Reading a minibinder interface on a VRR-NUC domain protein

The surface this binder covers combines a largely nonpolar stretch of strands and helices with nearby loops and the N-terminal segment. It belongs to the VRR-NUC domain-containing protein of Rhodothalassium salexigens DSM 2132. All structures and binding outcomes here are predictions, with no measured affinities behind them.

Target sequence: MTQRMTAAAFRTRFAAGQGGRRAGRGYTDREGPVHRAIMDYLRGLDAATGGDLLALHVPNGGHMNARYGAAVKAKGAMAGAPDILVLWAAPAGAAGVGWIEVKADRGRLSDSQRRFARRMEHLGVPLAVCRSVADAEAALTDWGVVTAPGEGGEPCAR

Starting binder, a helical minibinder of 87 residues: REFIFTKDAMEEVKDALKELKKALESASSSSSKDEDFFDDLFETLLEAIFAISIIFPALRKNGKPDRDDFRKLMNALKEVFDLFFAQ

Here is the predicted structure of the unmutated complex.
Amino acid sequence: MTQRMTAAAFRTRFAAGQGGRRAGRGYTDREGPVHRAIMDYLRGLDAATGGDLLALHVPNGGHMNARYGAAVKAKGAMAGAPDILVLWAAPAGAAGVGWIEVKADRGRLSDSQRRFARRMEHLGVPLAVCRSVADAEAALTDWGVVTAPGEGGEPCAR
Amino acid sequence: REFIFTKDAMEEVKDALKELKKALESASSSSSKDEDFFDDLFETLLEAIFAISIIFPALRKNGKPDRDDFRKLMNALKEVFDLFFAQ
């Protein structure tokens, strides 16, 4: 029999997984803070550009329970998908999508993550492993989403 | 299973996001639902995310995607995601 719960209770359970990804898995504490910092950076860009960029935390891991992580049923297709999907459609730049996988210092891609990354490479969809906000900014710069800090940081000298 | 990478596929994703939004708004205003209800909505959201992630490359191969249409898709996805995660 399926358990019943309110929409608010479901969101609270799910939001706890979002804010504390470490709660649903045995991981180092270092990855959670990096993920939060990167998401804060991306959400700041979303706000600053008025929606030219959208960043989504994709809950495809085991942070809720094995049911969600293993049972993402598009999961043949989504197995190994990174934590963050970025979409952009800036007036001056090309529209696009890209993936960000957050890793702590020495973390590596799993076999499924490597398979997903290879599929994205064949499709021409960029995927970056990021260990810091600086890595995420570099990725967005490489994708043409933002201007490099040195280039953008001094235009106001005009 | 492979998705069809066309303008029709983009419209199908937009339609699915609209139905997700309606379902989430209904659940927010009412009594409890089965856990399977939210699980099904979650799976549908993940399928939409995956479809979006692969639609763009196919559209680039067949011509430049309409940016306004892509922004509408982005906005629809943002609305559903915000409702789902208690924005």

Each mutant is made from, and compared with, the parent, meaning the best design so far.

What does P65V + R71K do to the starting binder?

Result: Predicted affinity is higher. Binder position 65, in a loop, has no lasting target contact as proline or valine. In helix 3, Lys71 keeps the salt bridge to target Asp52 but gives up arginine's contacts with Ala89. These contacts do not explain the gain, and neither change is tested alone. Both carry forward.

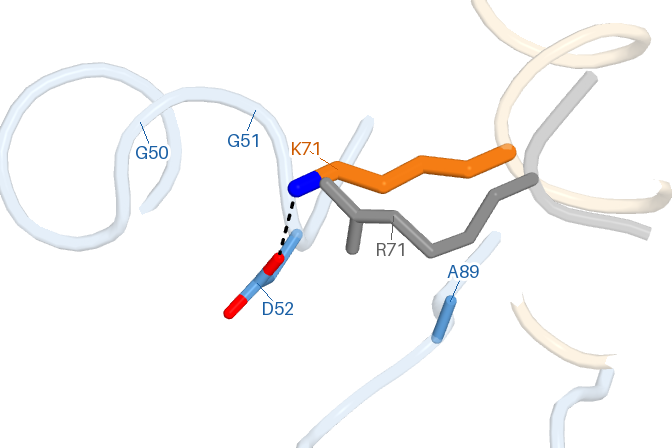
R71K near target Asp52 and Ala89, with the old side chain gray, the new one orange and target residues blue. These views use one predicted model apiece and draw its polar contacts as dashes; the text goes by what most predictions agree on, which may be fewer bonds.

How does E35D + F81L fare?

Result: The mutant has lower predicted affinity. In helix 2, Glu35 has a backbone hydrogen bond with target Gln3, contact with Met5 and a salt bridge to Arg67; the shorter aspartate meets only Thr6. In helix 3, Leu81 retains target Leu56 but trades His57 for Phe14 and Leu54. The binder repositions, and either change could be responsible.

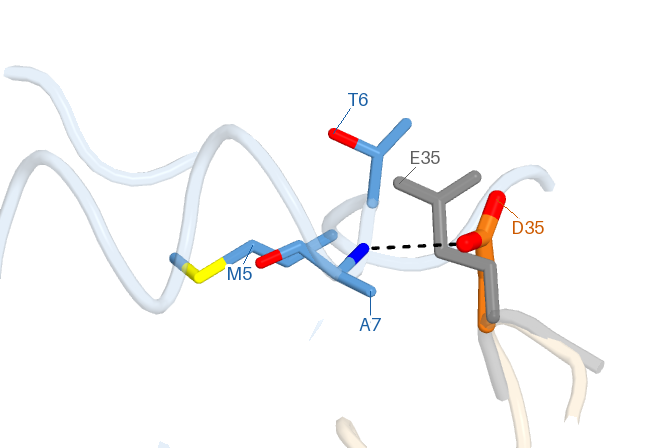
E35D near target Met5, Thr6 and Ala7, with the old binder laid onto the new pose.

What follows from P57Y + L77E?

Result: Predicted affinity is far lower, and the binder cannot be placed reliably. In the parent, Pro57 of helix 2 rests against target Val125, and Leu77 of helix 3 against Leu56 and Leu87. A charge among leucines is probably costly, though the bulky tyrosine may also interfere.

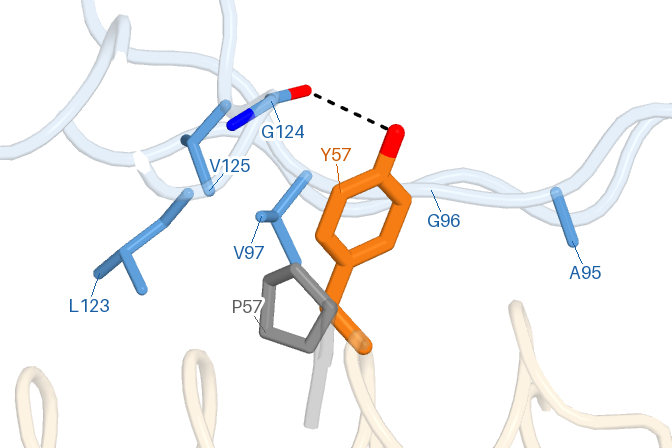
P57Y near target Leu123, Gly124 and Val125.

What is the effect of D36S + F70G?

Result: Modelled affinity drops. Binder position 36 only grazes target Thr2 either way. Phe70 in helix 3 lies against target Leu87 and Ala95, whereas glycine just brushes Ala95. Removing the ring plausibly leaves a gap, and glycine tends to destabilize helices, but the two changes are not separated.

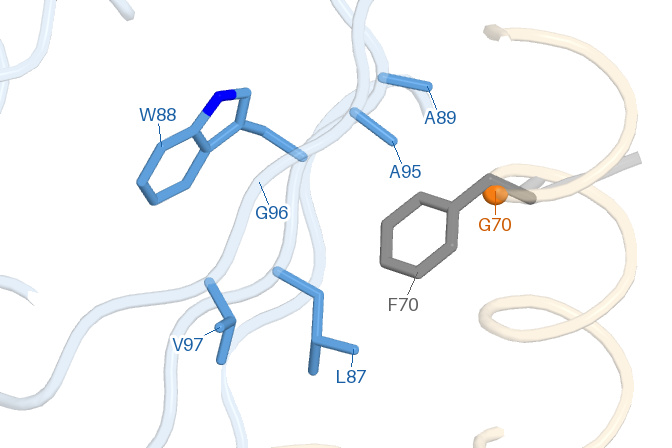
F70G near target Leu87, Ala95 and Val97.

Does D39Q + A86D make a difference?

Result: Predicted affinity is essentially unchanged. In helix 2, Gln39 forfeits aspartate's salt bridge to target Arg67 and lightly meets Phe10 and Tyr68. Binder position 86, near the chain's end, stays at the fringe of target Arg11. The salt bridge appears dispensable in this pairing.

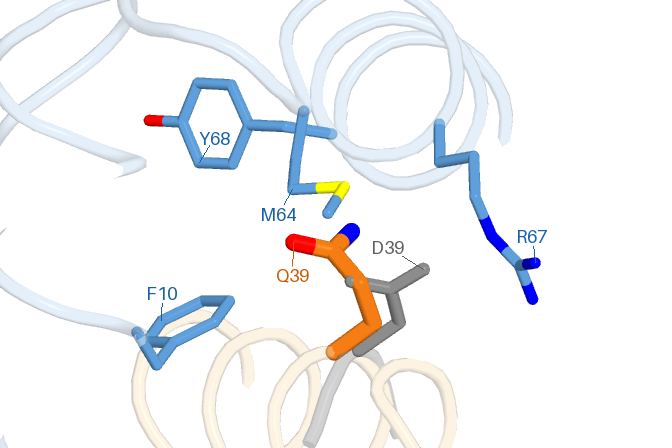
D39Q near target Phe10, Arg67 and Tyr68.

What happens with F50Y?

Result: Computed affinity holds steady. Either ring at this helix 2 position sits against target Ala77 and Met78, so the added hydroxyl seems to be accommodated without contributing. The parent keeps phenylalanine.

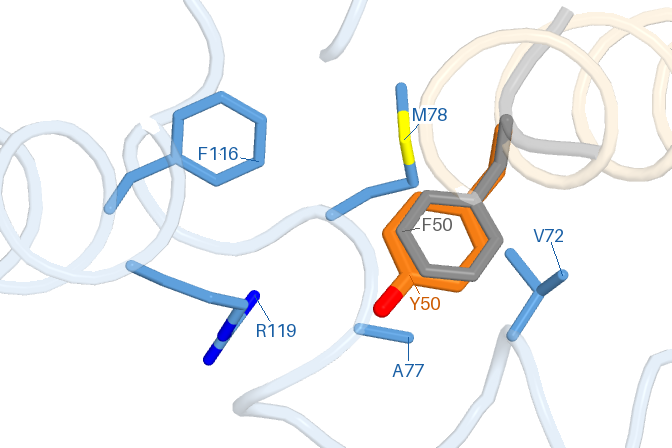
F50Y near target Ala77 and Met78.

And with F50E + F70L?

Result: This pair gives lower predicted affinity. Glu50 loses the ring's hold on target Ala77 and Met78, while Leu70 meets Ala89 instead of Leu87 and Ala95, and the binder settles differently. Both nonpolar patches probably prefer aromatic cover, although the cost cannot be divided between them.

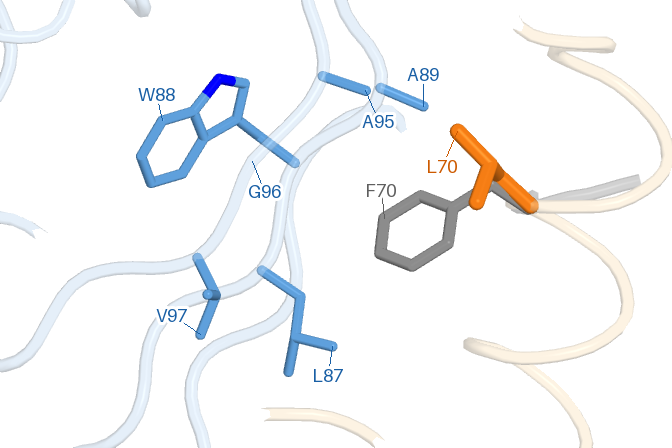
F70L near target Leu87, Ala89 and Ala95.

How does F38Y compare with the parent?

Result: Predicted affinity is about the same. In helix 2, tyrosine preserves phenylalanine's contacts with target Met5, Thr6, Ala7 and Phe10, and adds hydrogen bonds to the Met5 and Ala7 backbone. Elsewhere, binder Phe42 loses target Tyr68 and Leu46 loses Val72, perhaps offsetting those bonds. The change is not kept here.

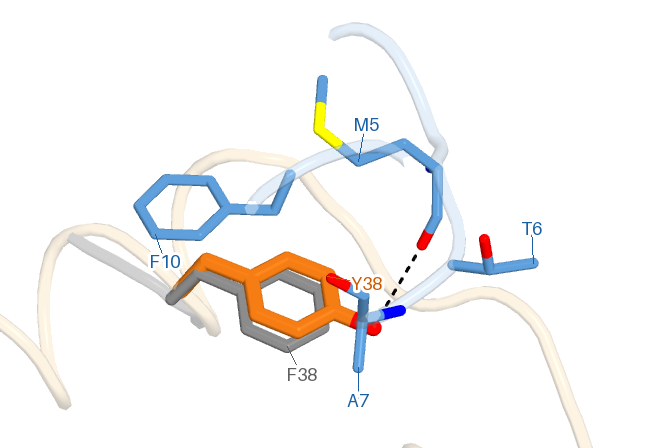
F38Y near target Met5, Thr6, Ala7 and Phe10.

What comes of D34F + L77S?

Result: Affinity is predicted to be lower. Binder loop residue Asp34 touches target Thr2, but phenylalanine finds no stable partner. Ser77 only skims target Leu54 and Leu56, where leucine nestles against Leu56 and Leu87. As with glutamate, a polar group seems ill suited to this greasy site, though again a second change is present.

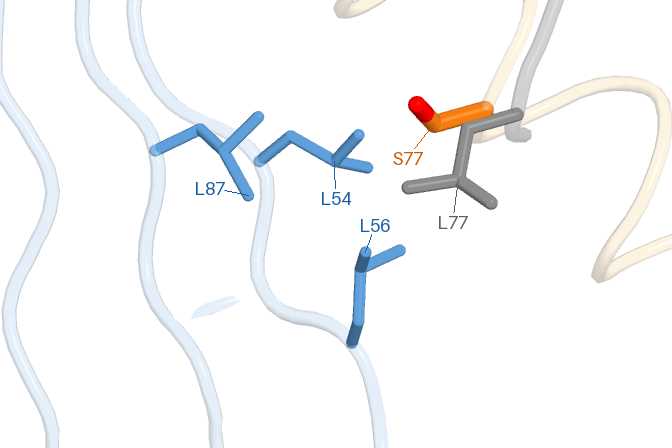
L77S near target Leu54, Leu56 and Leu87.

Does L83V matter?

Result: There is no clear change in predicted affinity. Leu83, late in helix 3, hydrogen-bonds to target Arg11 through its backbone, while valine stays only loosely in touch. Neither that bond nor the larger side chain appears essential.

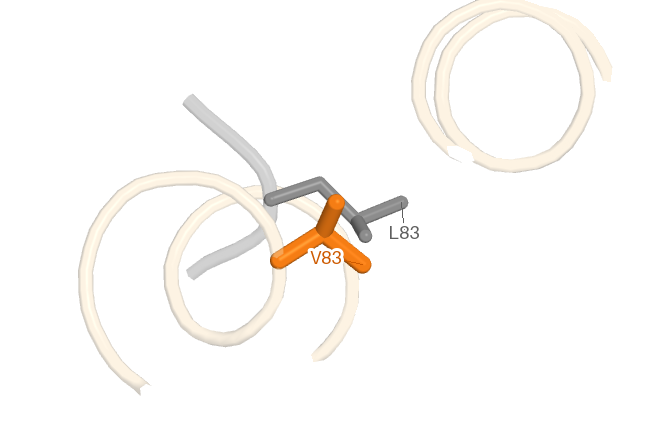
L83V, with no target residue close enough to be drawn.

What does K78M do?

Result: Predicted affinity comes out lower. Both side chains reach from helix 3 to target Leu54, so local packing does not explain the loss. Removing the positive charge near target Asp46 may matter, and binder Asp39 also loses its salt bridge to target Arg67, but the cause is uncertain.

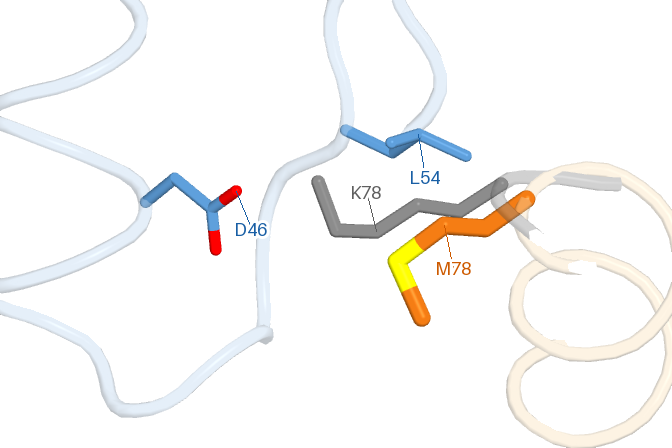
K78M near target Asp46 and Leu54.

How does E35D + R60M turn out?

Result: The prediction is for lower affinity. Asp35 gives up glutamate's contacts with target Gln3 and Met5 and hardly reaches Arg67. Met60 in helix 2 leans on target Ala95, which arginine only skirts, and the binder moves. Both mutants containing E35D lose ground, suggesting that glutamate's reach matters, though neither isolates it.

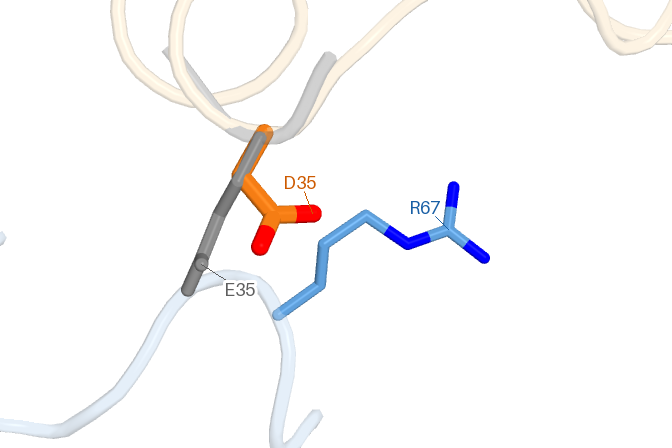
E35D near target Arg67, with the old binder laid onto the new pose.

What is the outcome of I49V?

Result: Predicted affinity stays level. Isoleucine in helix 2 makes only glancing contact with target Val58, Leu85 and Trp99; valine does likewise and also brushes Met78. Such a loose fit may explain why losing a carbon matters little.

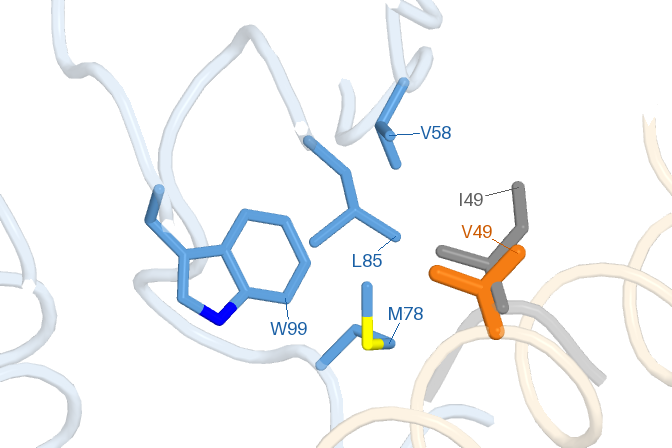
I49V near target Val58, Met78, Leu85 and Trp99.

What about S53T?

Result: Predicted affinity rises. Both residues lie against target Trp99 from helix 2. Threonine retains the hydroxyl and adds a methyl group, which plausibly fills this nonpolar site more snugly. The gain comes despite a lost salt bridge between binder Arg67 and target Asp52. S53T joins the parent.

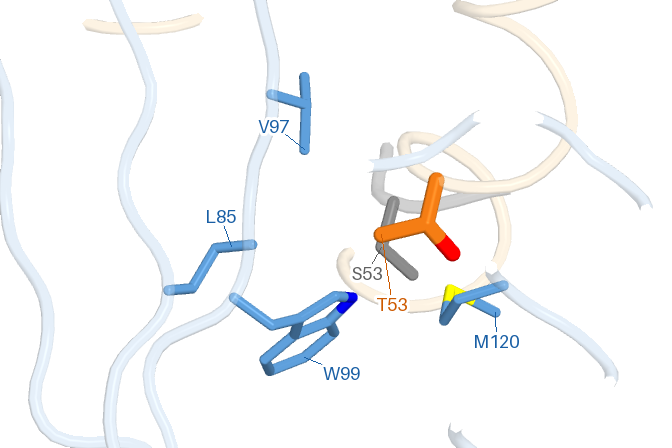
S53T near target Leu85, Val97, Trp99 and Met120.

What does F38Y + F84L yield?

Result: Modelled affinity is comparable to the parent's. Tyr38 again keeps the ring's contacts and hydrogen-bonds to the target Ala7 backbone. Leu84 in helix 3 holds on to target Phe10 and adds Phe14, suggesting that an aliphatic side chain can serve there. Neither change is kept.

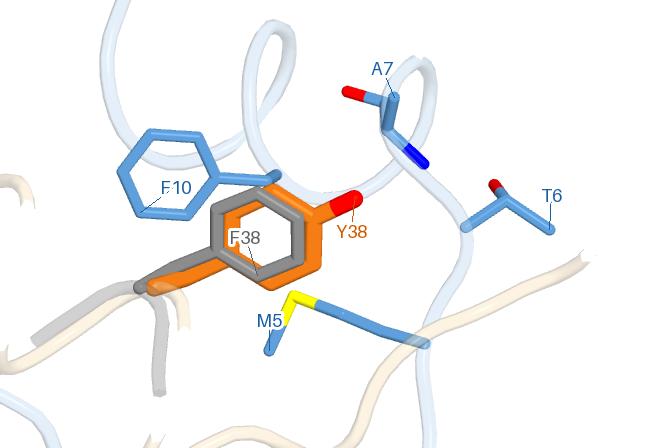
F38Y near target Met5, Thr6, Ala7 and Phe10.

How does L46K + F84Y perform?

Result: Predicted affinity hardly moves. In helix 2, Lys46 contacts target Met78 in place of Val72, perhaps through its hydrocarbon stem, while Tyr84 leaves Phe10. The binder shifts, with its Phe38 losing target Met5, Thr6 and Ala7 and its Phe81 gaining Val58. The contacts do not readily explain the even outcome.

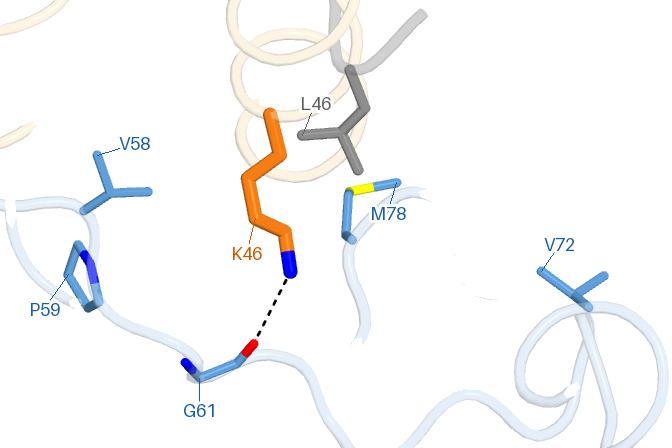
L46K near target Val72 and Met78.

What happens with F38Y + R67K?

Result: The mutant has higher predicted affinity. Tyr38 once more adds a hydrogen bond to the target Ala7 backbone. In helix 3, binder Arg67 touches target Ala90 and hydrogen-bonds to the backbone of Pro91 and Gly93; lysine keeps those bonds, bonds to the Ala90 backbone too, and rests on Ala95. Its compact ammonium group may suit the loop's carbonyls. F38Y is neutral in earlier mutants, which points toward R67K, but lysine is never tested alone. Both carry forward.

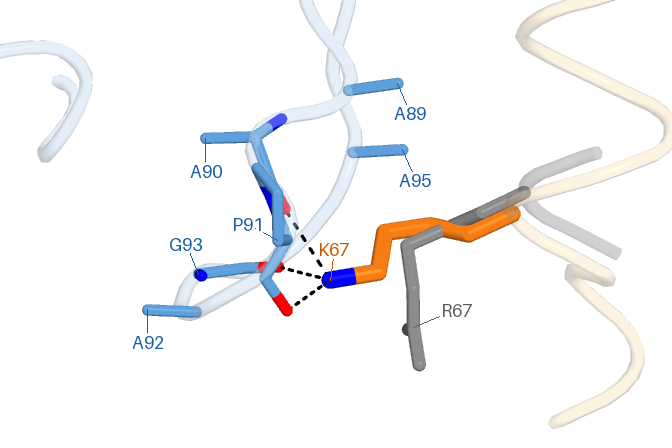
R67K near target Ala90, Pro91, Gly93 and Ala95.

What is the effect of F81D + F84D?

Result: Predicted affinity is much lower, with no dependable binding arrangement. In the parent, Phe81 covers target Leu56 and His57, and Phe84 meets Phe10. Neighbouring negative charges probably cannot replace that nonpolar packing, though their separate effects are unknown.

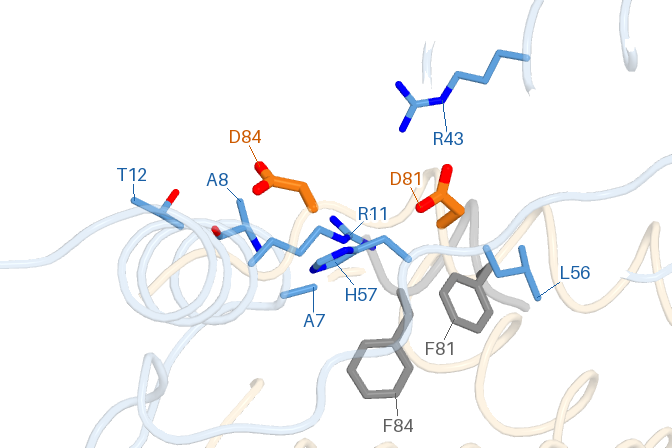
F81D + F84D near target Arg11, Leu56 and His57, with the mutant laid onto the earlier design's pose.

The best design overall carries F38Y + S53T + P65V + R67K + R71K. Its predicted affinity is far higher than that of the starting binder, and its interface is modelled with confidence.

Final binder: REFIFTKDAMEEVKDALKELKKALESASSSSSKDEDFYDDLFETLLEAIFAITIIFPALRKNGKVDKDDFKKLMNALKEVFDLFFAQ

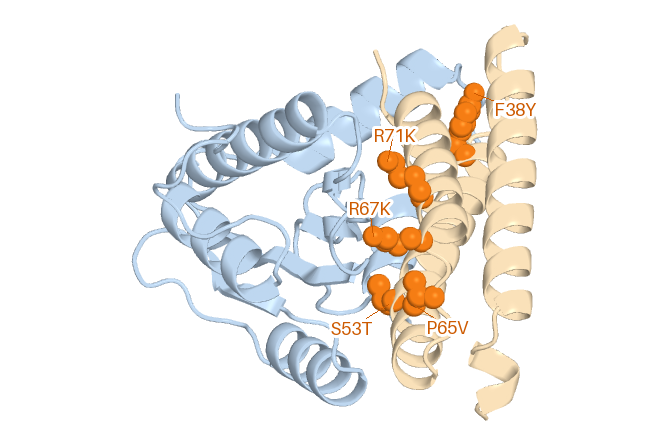
The whole final complex, with the target pale blue, the binder pale orange and side chains that differ from the start as orange spheres.

The predictions favor a broad nonpolar face on binder helices 2 and 3. Its core includes Phe70, Met74, Leu77 and Phe81 over target Leu54, Leu56 and Leu87, with Phe42 and Phe85 against Phe14 and Pro59. Either phenylalanine or tyrosine suits binder position 38, beside the target's N-terminal segment, and position 50, beside Met78. Threonine is preferred to serine at 53, against target Trp99.

Around that face, they favor binder Glu35 reaching the target's N-terminal segment, Lys67 at the Ala90 to Gly93 loop, Lys71 by Asp52 and Lys78 by Leu54. Binder positions 39, 46, 49, 83, 84 and 86 tolerate the replacements seen in neutral mutants. They disfavor designs that shorten Glu35, shrink Phe70, swap Lys78 for methionine, or put charged or small polar residues at 50, 77 or 81, though most of that evidence comes from paired changes.